Student: The target is ribosome maturation factor RimM from Acidobacteriota.

Target sequence: MHSGPGNPDDWVTVAQVIRPWGNRGEVAAISLTSLANRFDTLREVYLFGENGPLGEEQPRHIESVWENRGRLIFKFLGIDTITDAEQLRGAEMKIPLAERPELPAGEYYHSDLAGCEVIDRNGSRIGRVRNWLDEGGSGVLSVEPAGNGEDVLIPFATSICIEIDVKARRIVVDLPEGLLEINRR

Starting minibinder sequence: MERRVRLDAQPSAEALFNVFAANLGPEFAAFVREHREEIFSPAFAAVDVDDPQEVFRFMERVREEFRRSGRDPDDDRLWRPYRDRLRRN

The two are predicted to dock like this:
Amino acid sequence: MHSGPGNPDDWVTVAQVIRPWGNRGEVAAISLTSLANRFDTLREVYLFGENGPLGEEQPRHIESVWENRGRLIFKFLGIDTITDAEQLRGAEMKIPLAERPELPAGEYYHSDLAGCEVIDRNGSRIGRVRNWLDEGGSGVLSVEPAGNGEDVLIPFATSICIEIDVKARRIVVDLPEGLLEINRR
Amino acid sequence: MERRVRLDAQPSAEALFNVFAANLGPEFAAFVREHREEIFSPAFAAVDVDDPQEVFRFMERVREEFRRSGRDPDDDRLWRPYRDRLRRN
Repeated sequence: MHSGPGNPDDWVTVAQVIRPWGNRGEVAAISLTSLANRFDTLREVYLFGENGPLGEEQPRHIESVWENRGRLIFKFLGIDTITDAEQLRGAEMKIPLAERPELPAGEYYHSDLAGCEVIDRNGSRIGRVRNWLDEGGSGVLSVEPAGNGEDVLIPFATSICIEIDVKARRIVVDLPEGLLEINRR
Repeated sequence: MERRVRLDAQPSAEALFNVFAANLGPEFAAFVREHREEIFSPAFAAVDVDDPQEVFRFMERVREEFRRSGRDPDDDRLWRPYRDRLRRN
């Protein structure tokens, strides 16, 4: 789900409005963030519709947010009626990428891993991270190889990913014996 | 989507096994998925998760059973001898 016009790399989506809630301007939304308590201190967001930012009053101020039966209920300043709230149906709630919370050591944003170059400990390029996958409760990088072929899967663990530098877009791996030889068939 | 992921100290034995299997190819990966409960049995739980090469060697034994048995992941007769050998370890 991409926002409309504009550079999608400048924004991260934290929630999406599903429908109006009640008759006083509130909306029901689903969370699109895995961070706990993400909305406790969030006071402003940008609202995007199909065709880009919704309205000129951006960012929008959050007057209240609370959880009802697995949904988030937002009230925004100036959105006071069900007719106002209907204009927000389907809107994506975004923040600037630079305003993401800092993560504890050993945690990474999924989006920061995508596109990292993966090299082995000898300096040989393995490929580029396409995705992170959950395999049996453990994380795995899916890595697009330099040539033809299926993605190489690499466990996302310190015993294997011995250096991770998302700012440099580089991950150094120390692969178990035989992993790459299996892929070369 | 704003999603965080965690870097573990060591992959789980199942995750590491599934990585090796997927890197062998989609047919073997499908076989592993179809026989997941037999592969990740108590015998597999005894594999030393702190040694990725033990997991790789375990995967190689499953791979040899798959190759020897052909390409029919639904044929329980092909899987049963492998499961019995895993129990003996």

Tutor: Every structure and every effect on binding here is computed, not measured.

Student: Does mutating the binder's proline 52 to isoleucine gain or lose affinity?

Tutor: Neither; predicted affinity is about the same. Pro52, in the binder's fourth helix, rests against target Pro176. Isoleucine keeps that nonpolar contact and also reaches target Ile160, to no evident benefit. The starting design remains the running best.

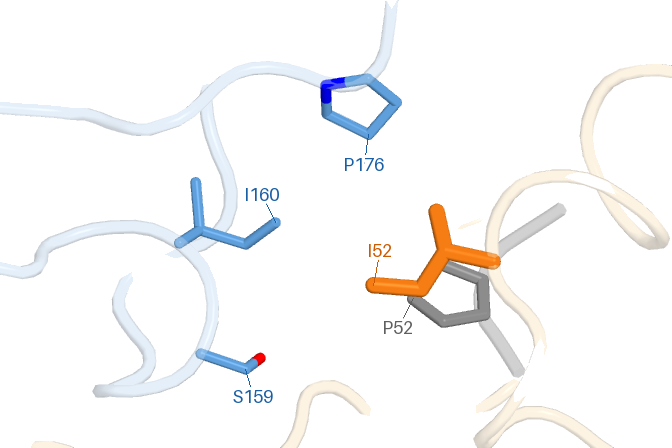
Proline 52 to isoleucine near target Ser159, Ile160 and Pro176, with the old side chain gray, the new one orange and target residues blue. Each close-up shows one of several predicted models, with close polar atoms joined by dashes; only those that persist from model to model count as bonds in the text.

Student: What does asparagine 23 to aspartate mean for target engagement?

Tutor: Probably weaker engagement. Asn23, in the binder's first helix, hydrogen-bonds to the backbone of target Leu153 and touches Leu179 and Asn183. Aspartate trades these for a salt bridge with target Arg185, and the binder shifts. It lacks the amide's hydrogen-bond donor, which may be what this site needs.

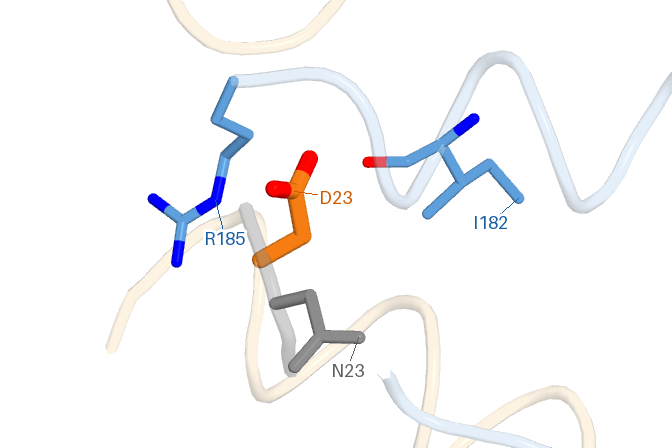
Asparagine 23 to aspartate near target Ile182 and Arg185, with the old binder overlaid on the new pose.

Student: Is binding enhanced by proline 52 to aspartate?

Tutor: No, it is predicted to be diminished. Aspartate loses target Pro176 and finds no lasting partner. Since proline and isoleucine both serve here, a charged group likely suits this nonpolar patch poorly.

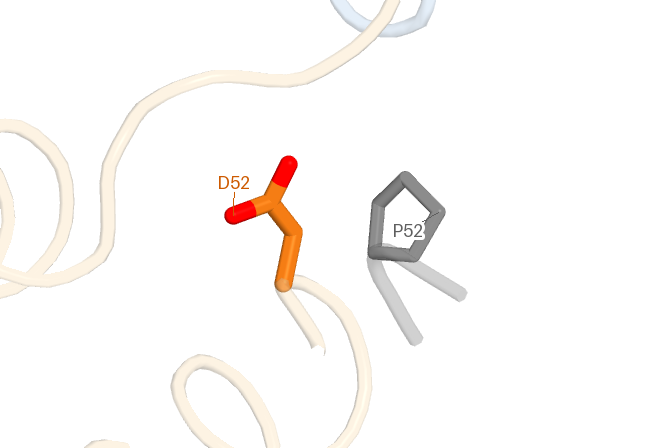
Proline 52 to aspartate, with the old binder overlaid on the new pose and no target residue near enough to draw.

Student: Stronger or weaker binding for asparagine 23 to glutamine?

Tutor: Weaker, in the model. Glutamine touches target Leu153 and Ile182, but the hydrogen bond to the Leu153 backbone is gone and the binder moves. An extra carbon seems to put the amide in the wrong place.

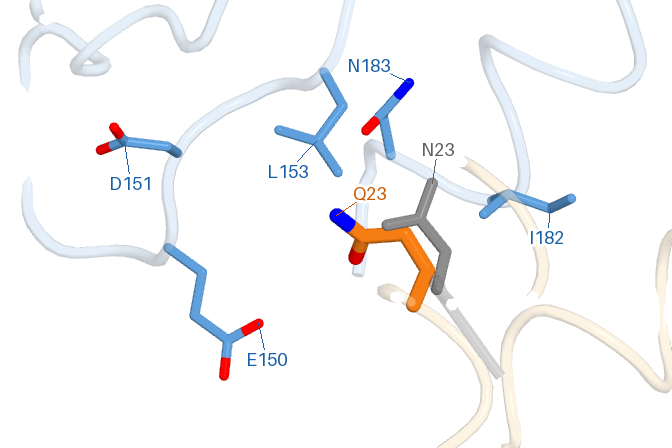
Asparagine 23 to glutamine near target Leu153, Ile182 and Asn183, with the old binder overlaid on the new pose.

Student: Does the methionine 1 to aspartate variant gain or lose affinity?

Tutor: It gains a great deal of predicted affinity and becomes the running best. Both side chains lie against target Leu32 at the tip of the binder's opening loop, so that contact doesn't explain the gain. A negative charge may suit the area, since the neighboring binder Glu2 pairs with target Arg38.

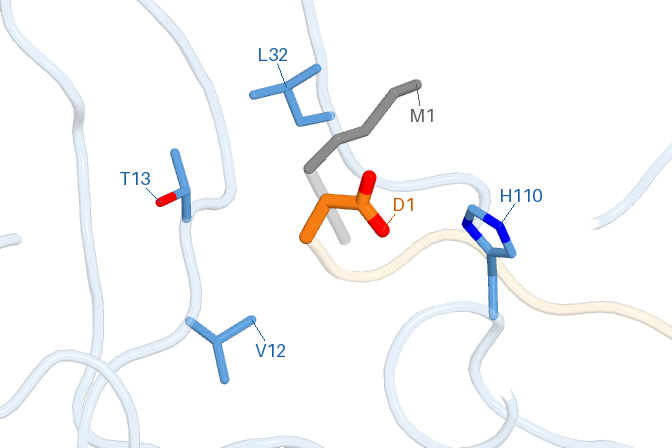
Methionine 1 to aspartate near target Val12, Thr13, Leu32 and His110.

Student: With Asp1 carried forward, predict the consequence of arginine 61 to alanine.

Tutor: Probably much weaker engagement. Neither residue, in the fourth helix, holds a stable contact with the target. Yet the binder shifts, and its Asp8 loses a backbone hydrogen bond to target Phe156. Arg61 may support the binder's own fold, but the contacts leave the cause open.

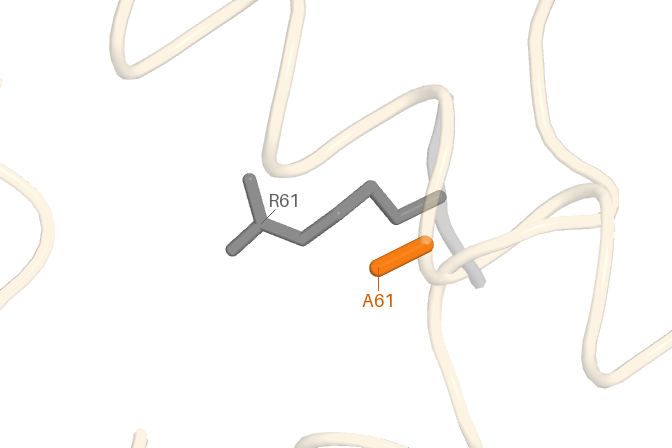
Arginine 61 to alanine, with the old binder overlaid on the new pose and no target residue near enough to draw.

Student: Does phenylalanine 56 to methionine enhance binding?

Tutor: No, predicted binding is greatly diminished. From the fourth helix, the Phe56 ring covers target Pro176, Gly178, Leu179 and Ile182. Methionine touches only target Glu181, and the binder repositions. A slender, flexible chain apparently cannot replace a broad ring on this hydrophobic surface.

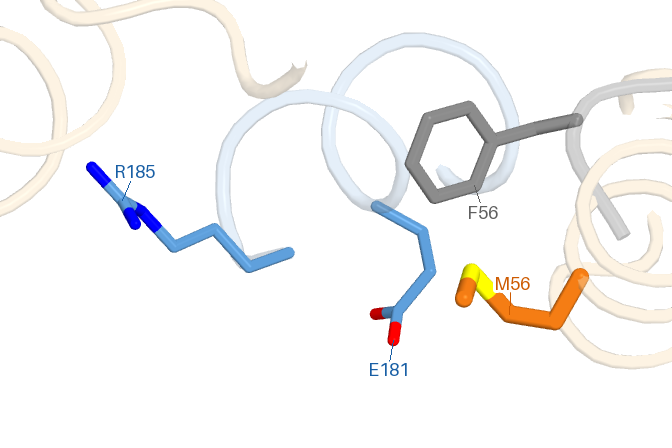
Phenylalanine 56 to methionine near target Glu181 and Arg185, with the old binder overlaid on the new pose.

Student: Which word fits alanine 15 to valine: stronger or weaker?

Tutor: Stronger, by prediction, and this variant becomes the running best. Ala15, in the first helix, just grazes target Ser138, while valine also brushes Glu135 and Gly136. Elsewhere, binder Asp8 gains a hydrogen bond to target Ser138, and binder Val19 meets target Glu135. The added bulk may help seat the helix, although valine's own contacts are light.

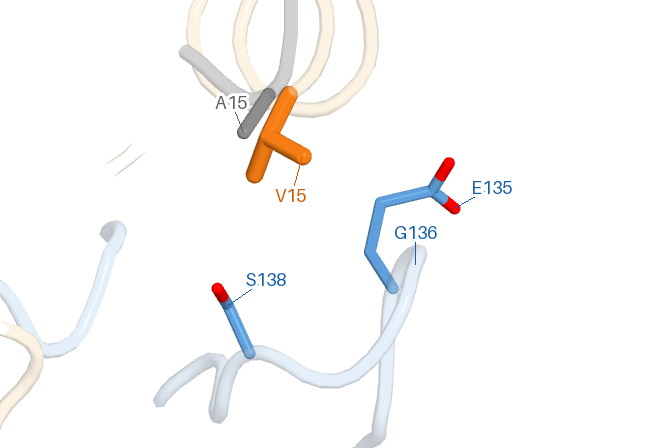
Alanine 15 to valine near target Glu135, Gly136 and Ser138.

Student: On the design with Asp1 and Val15, does phenylalanine 56 to histidine gain or lose affinity?

Tutor: It loses much of its predicted affinity. Histidine keeps no lasting hold on the target patch from Pro176 to Ile182. It is aromatic, but smaller and more polar. Taken with methionine, this suggests the site needs both breadth and hydrophobicity.

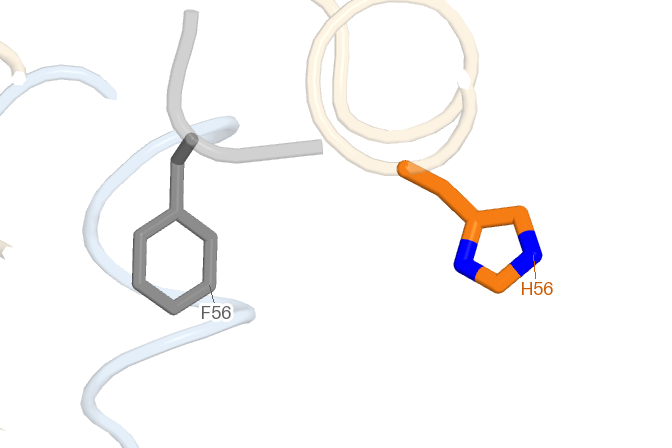
Phenylalanine 56 to histidine, with the old binder overlaid on the new pose and no target residue near enough to draw.

Student: How would valine 19 to isoleucine affect engagement?

Tutor: Engagement is probably much weaker. Val19, in the first helix, nestles among target Glu135, Val140, Leu153 and Pro155. Isoleucine exchanges Glu135 for Leu179, the binder shifts, and its Asp8 loses the backbone bond to target Phe156. The site may be too snug for another carbon.

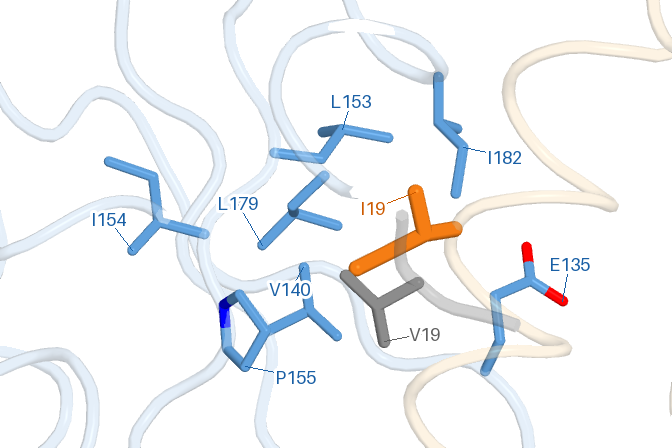
Valine 19 to isoleucine near target Glu135, Val140, Leu153, Pro155 and Leu179.

Student: Is binding enhanced by arginine 63 to alanine?

Tutor: No, it is essentially unaltered in the model, so the running best stands. Arg63, in the fourth helix, only skims target Ile182, and alanine makes no regular contact. That light touch seems dispensable.

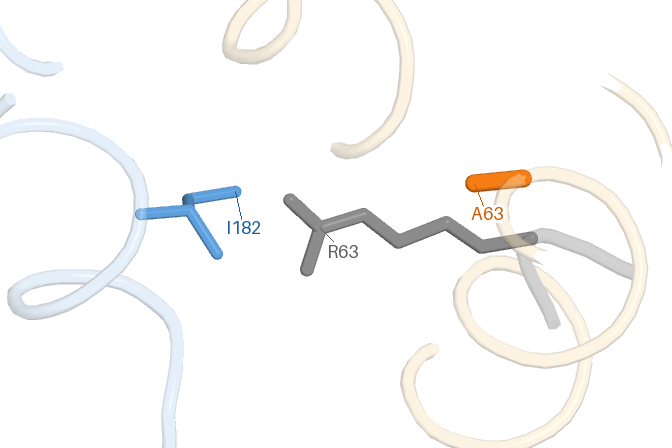
Arginine 63 to alanine near target Ile182.

Student: Is binding stronger or weaker with leucine 24 to asparagine?

Tutor: Much weaker, as modelled. Leu24, in the first helix, presses against target Ile182, whereas asparagine only grazes Gly178, Leu179 and Ile182. A polar amide is probably a poor partner for that greasy surface.

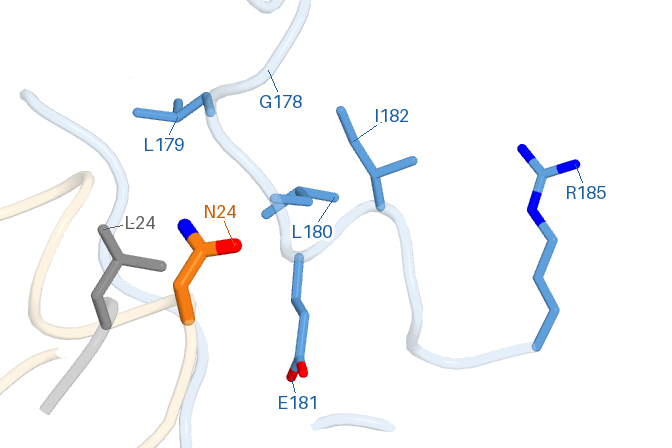
Leucine 24 to asparagine near target Gly178, Leu179 and Ile182.

Student: Does arginine 3 to proline gain or lose affinity?

Tutor: Neither; computed affinity is about equal, and the mutation is not kept. In the opening loop, both residues touch target His110 and bond to it backbone to backbone. The binder's Asp1 and Glu2 change some partners, but the arginine side chain appears unnecessary.

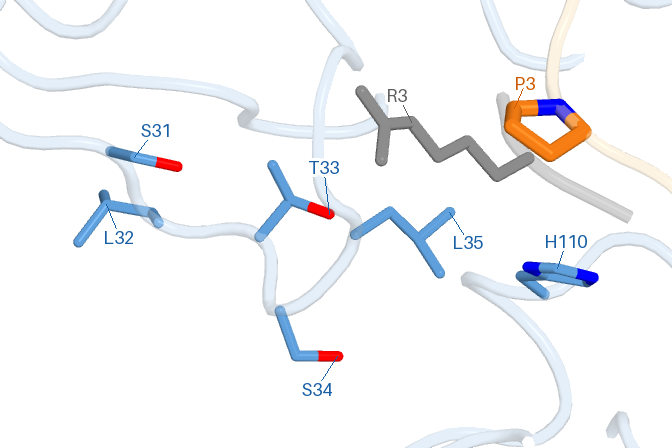
Arginine 3 to proline near target Leu32, Ser34 and His110.

Student: Predict the consequence of asparagine 23 to alanine.

Tutor: Probably far weaker engagement. In the running best, Asn23 hydrogen-bonds to both the target's Leu153 backbone and its Asn183. A methyl group can do neither. Alanine touches target Ile182 and bonds through its backbone to target Arg185, which seems a poor exchange.

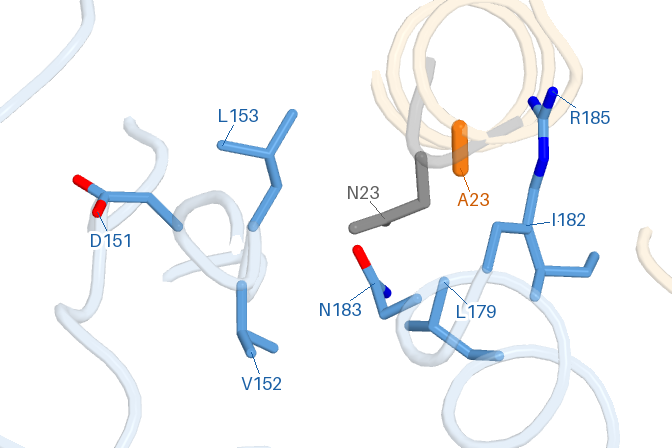
Asparagine 23 to alanine near target Leu153, Ile182, Asn183 and Arg185.

Student: Does alanine 9 to lysine enhance binding?

Tutor: No, predicted binding is essentially unaltered, and Ala9 stays. Either residue at this loop position only brushes target Thr158, so lysine's length and charge apparently find nothing to engage.

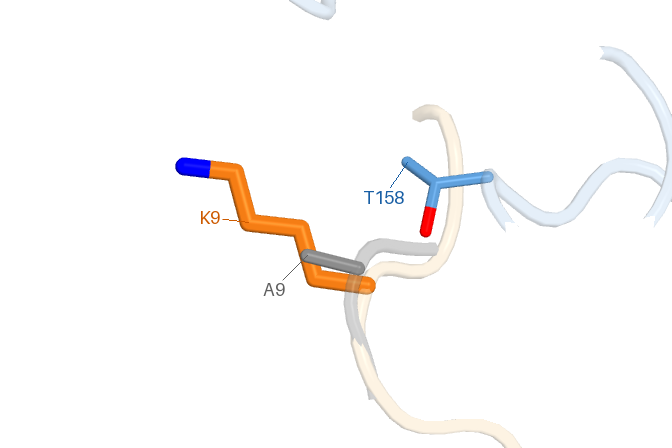
Alanine 9 to lysine near target Thr158.

Student: Pick the word for asparagine 18 to aspartate: stronger or weaker?

Tutor: Weaker, according to the prediction. Asn18, in the first helix, lies against target Glu135, and aspartate loses that contact. Repulsion between the negative charges is a plausible reason.

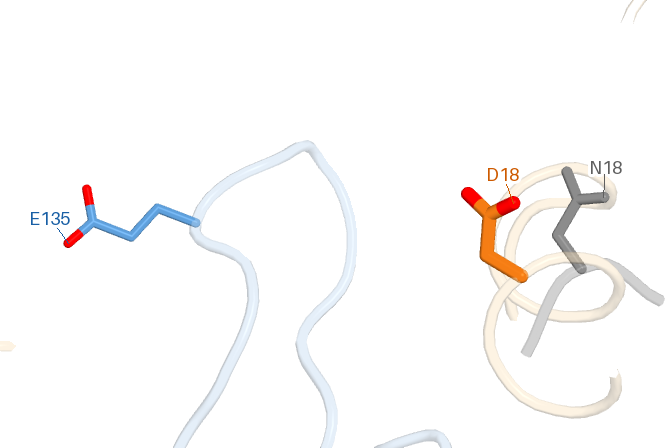
Asparagine 18 to aspartate near target Glu135.

Student: Does aspartate 1 to arginine gain or lose affinity?

Tutor: It loses predicted affinity. Arginine still touches target Leu32, but binder Glu2 parts from target Arg100. Aspartate outperforms both methionine and arginine, which fits a preference for negative charge, though it forms no salt bridge itself.

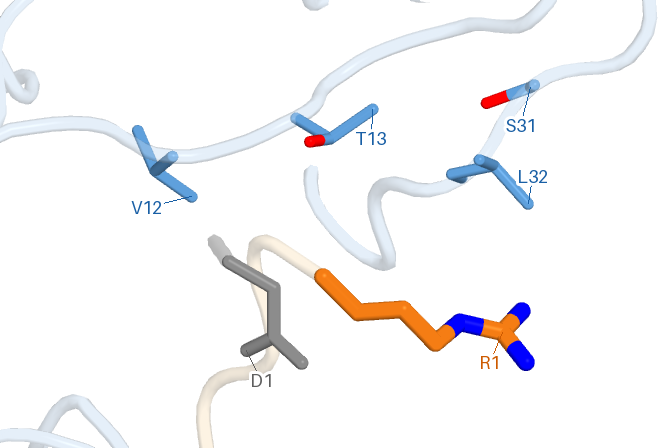
Aspartate 1 to arginine near target Val12, Thr13, Ser31 and Leu32.

Student: What is the consequence of asparagine 23 to isoleucine for engagement?

Tutor: Probably much weaker engagement. Isoleucine contacts target Leu153, Ile182 and Arg185, but the hydrogen bonds to Leu153 and Asn183 vanish and the binder shifts. Every replacement tried here loses the bond to the Leu153 backbone, suggesting that packing cannot substitute for it.

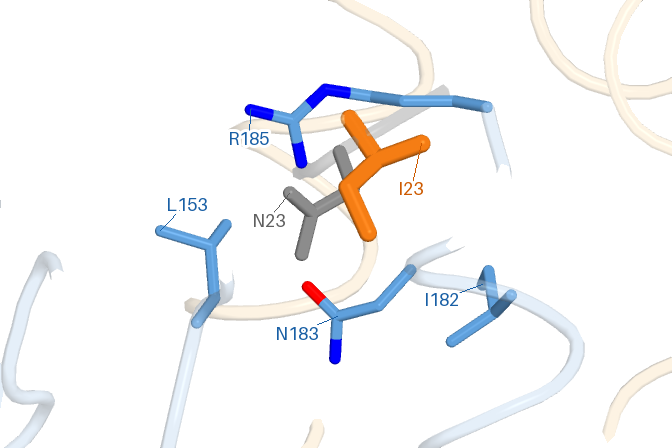
Asparagine 23 to isoleucine near target Leu153, Ile182, Asn183 and Arg185, with the old binder overlaid on the new pose.

Student: Which design is best overall?

Tutor: The one carrying methionine 1 to aspartate and alanine 15 to valine. It is predicted to bind far better than the start, and its interface is modelled with confidence.

Final sequence: DERRVRLDAQPSAEVLFNVFAANLGPEFAAFVREHREEIFSPAFAAVDVDDPQEVFRFMERVREEFRRSGRDPDDDRLWRPYRDRLRRN

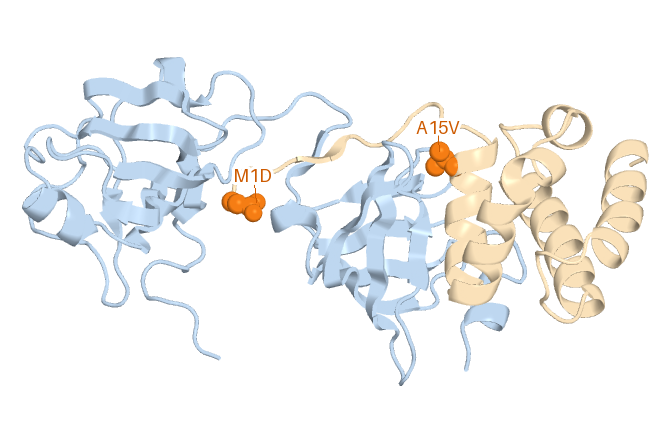
The final complex, with the target pale blue, the binder pale orange and the mutated side chains, Asp1 and Val15, as orange spheres.

Student: So what does this target want from a binder?

Tutor: The predictions favor an extended opening segment that makes backbone hydrogen bonds with the target, including Leu32, Ser34, Tyr108, His110 and Phe156. There, binder Glu2 pairs with target Arg38, and binder Arg4 and Arg6 with target Glu107, though those residues were never varied. Aspartate does best of the choices at binder position 1.

On the binder's helices, they favor valine at 15, a snug valine at 19, and asparagine at 23 to bond with target Leu153 and Asn183. Binder Leu24 and Phe56 supply the hydrophobic cover for the target patch from Pro176 to Ile182, with a nonpolar residue at 52 alongside. Binder positions 3, 9 and 63 tolerate the changes tried.

The predictions argue against negative charge at binder positions 18 and 52, extra bulk at 19, a polar residue at 24, and replacing Asn23 or Phe56. They also favor keeping binder Arg61, even though it has no lasting contact with the target.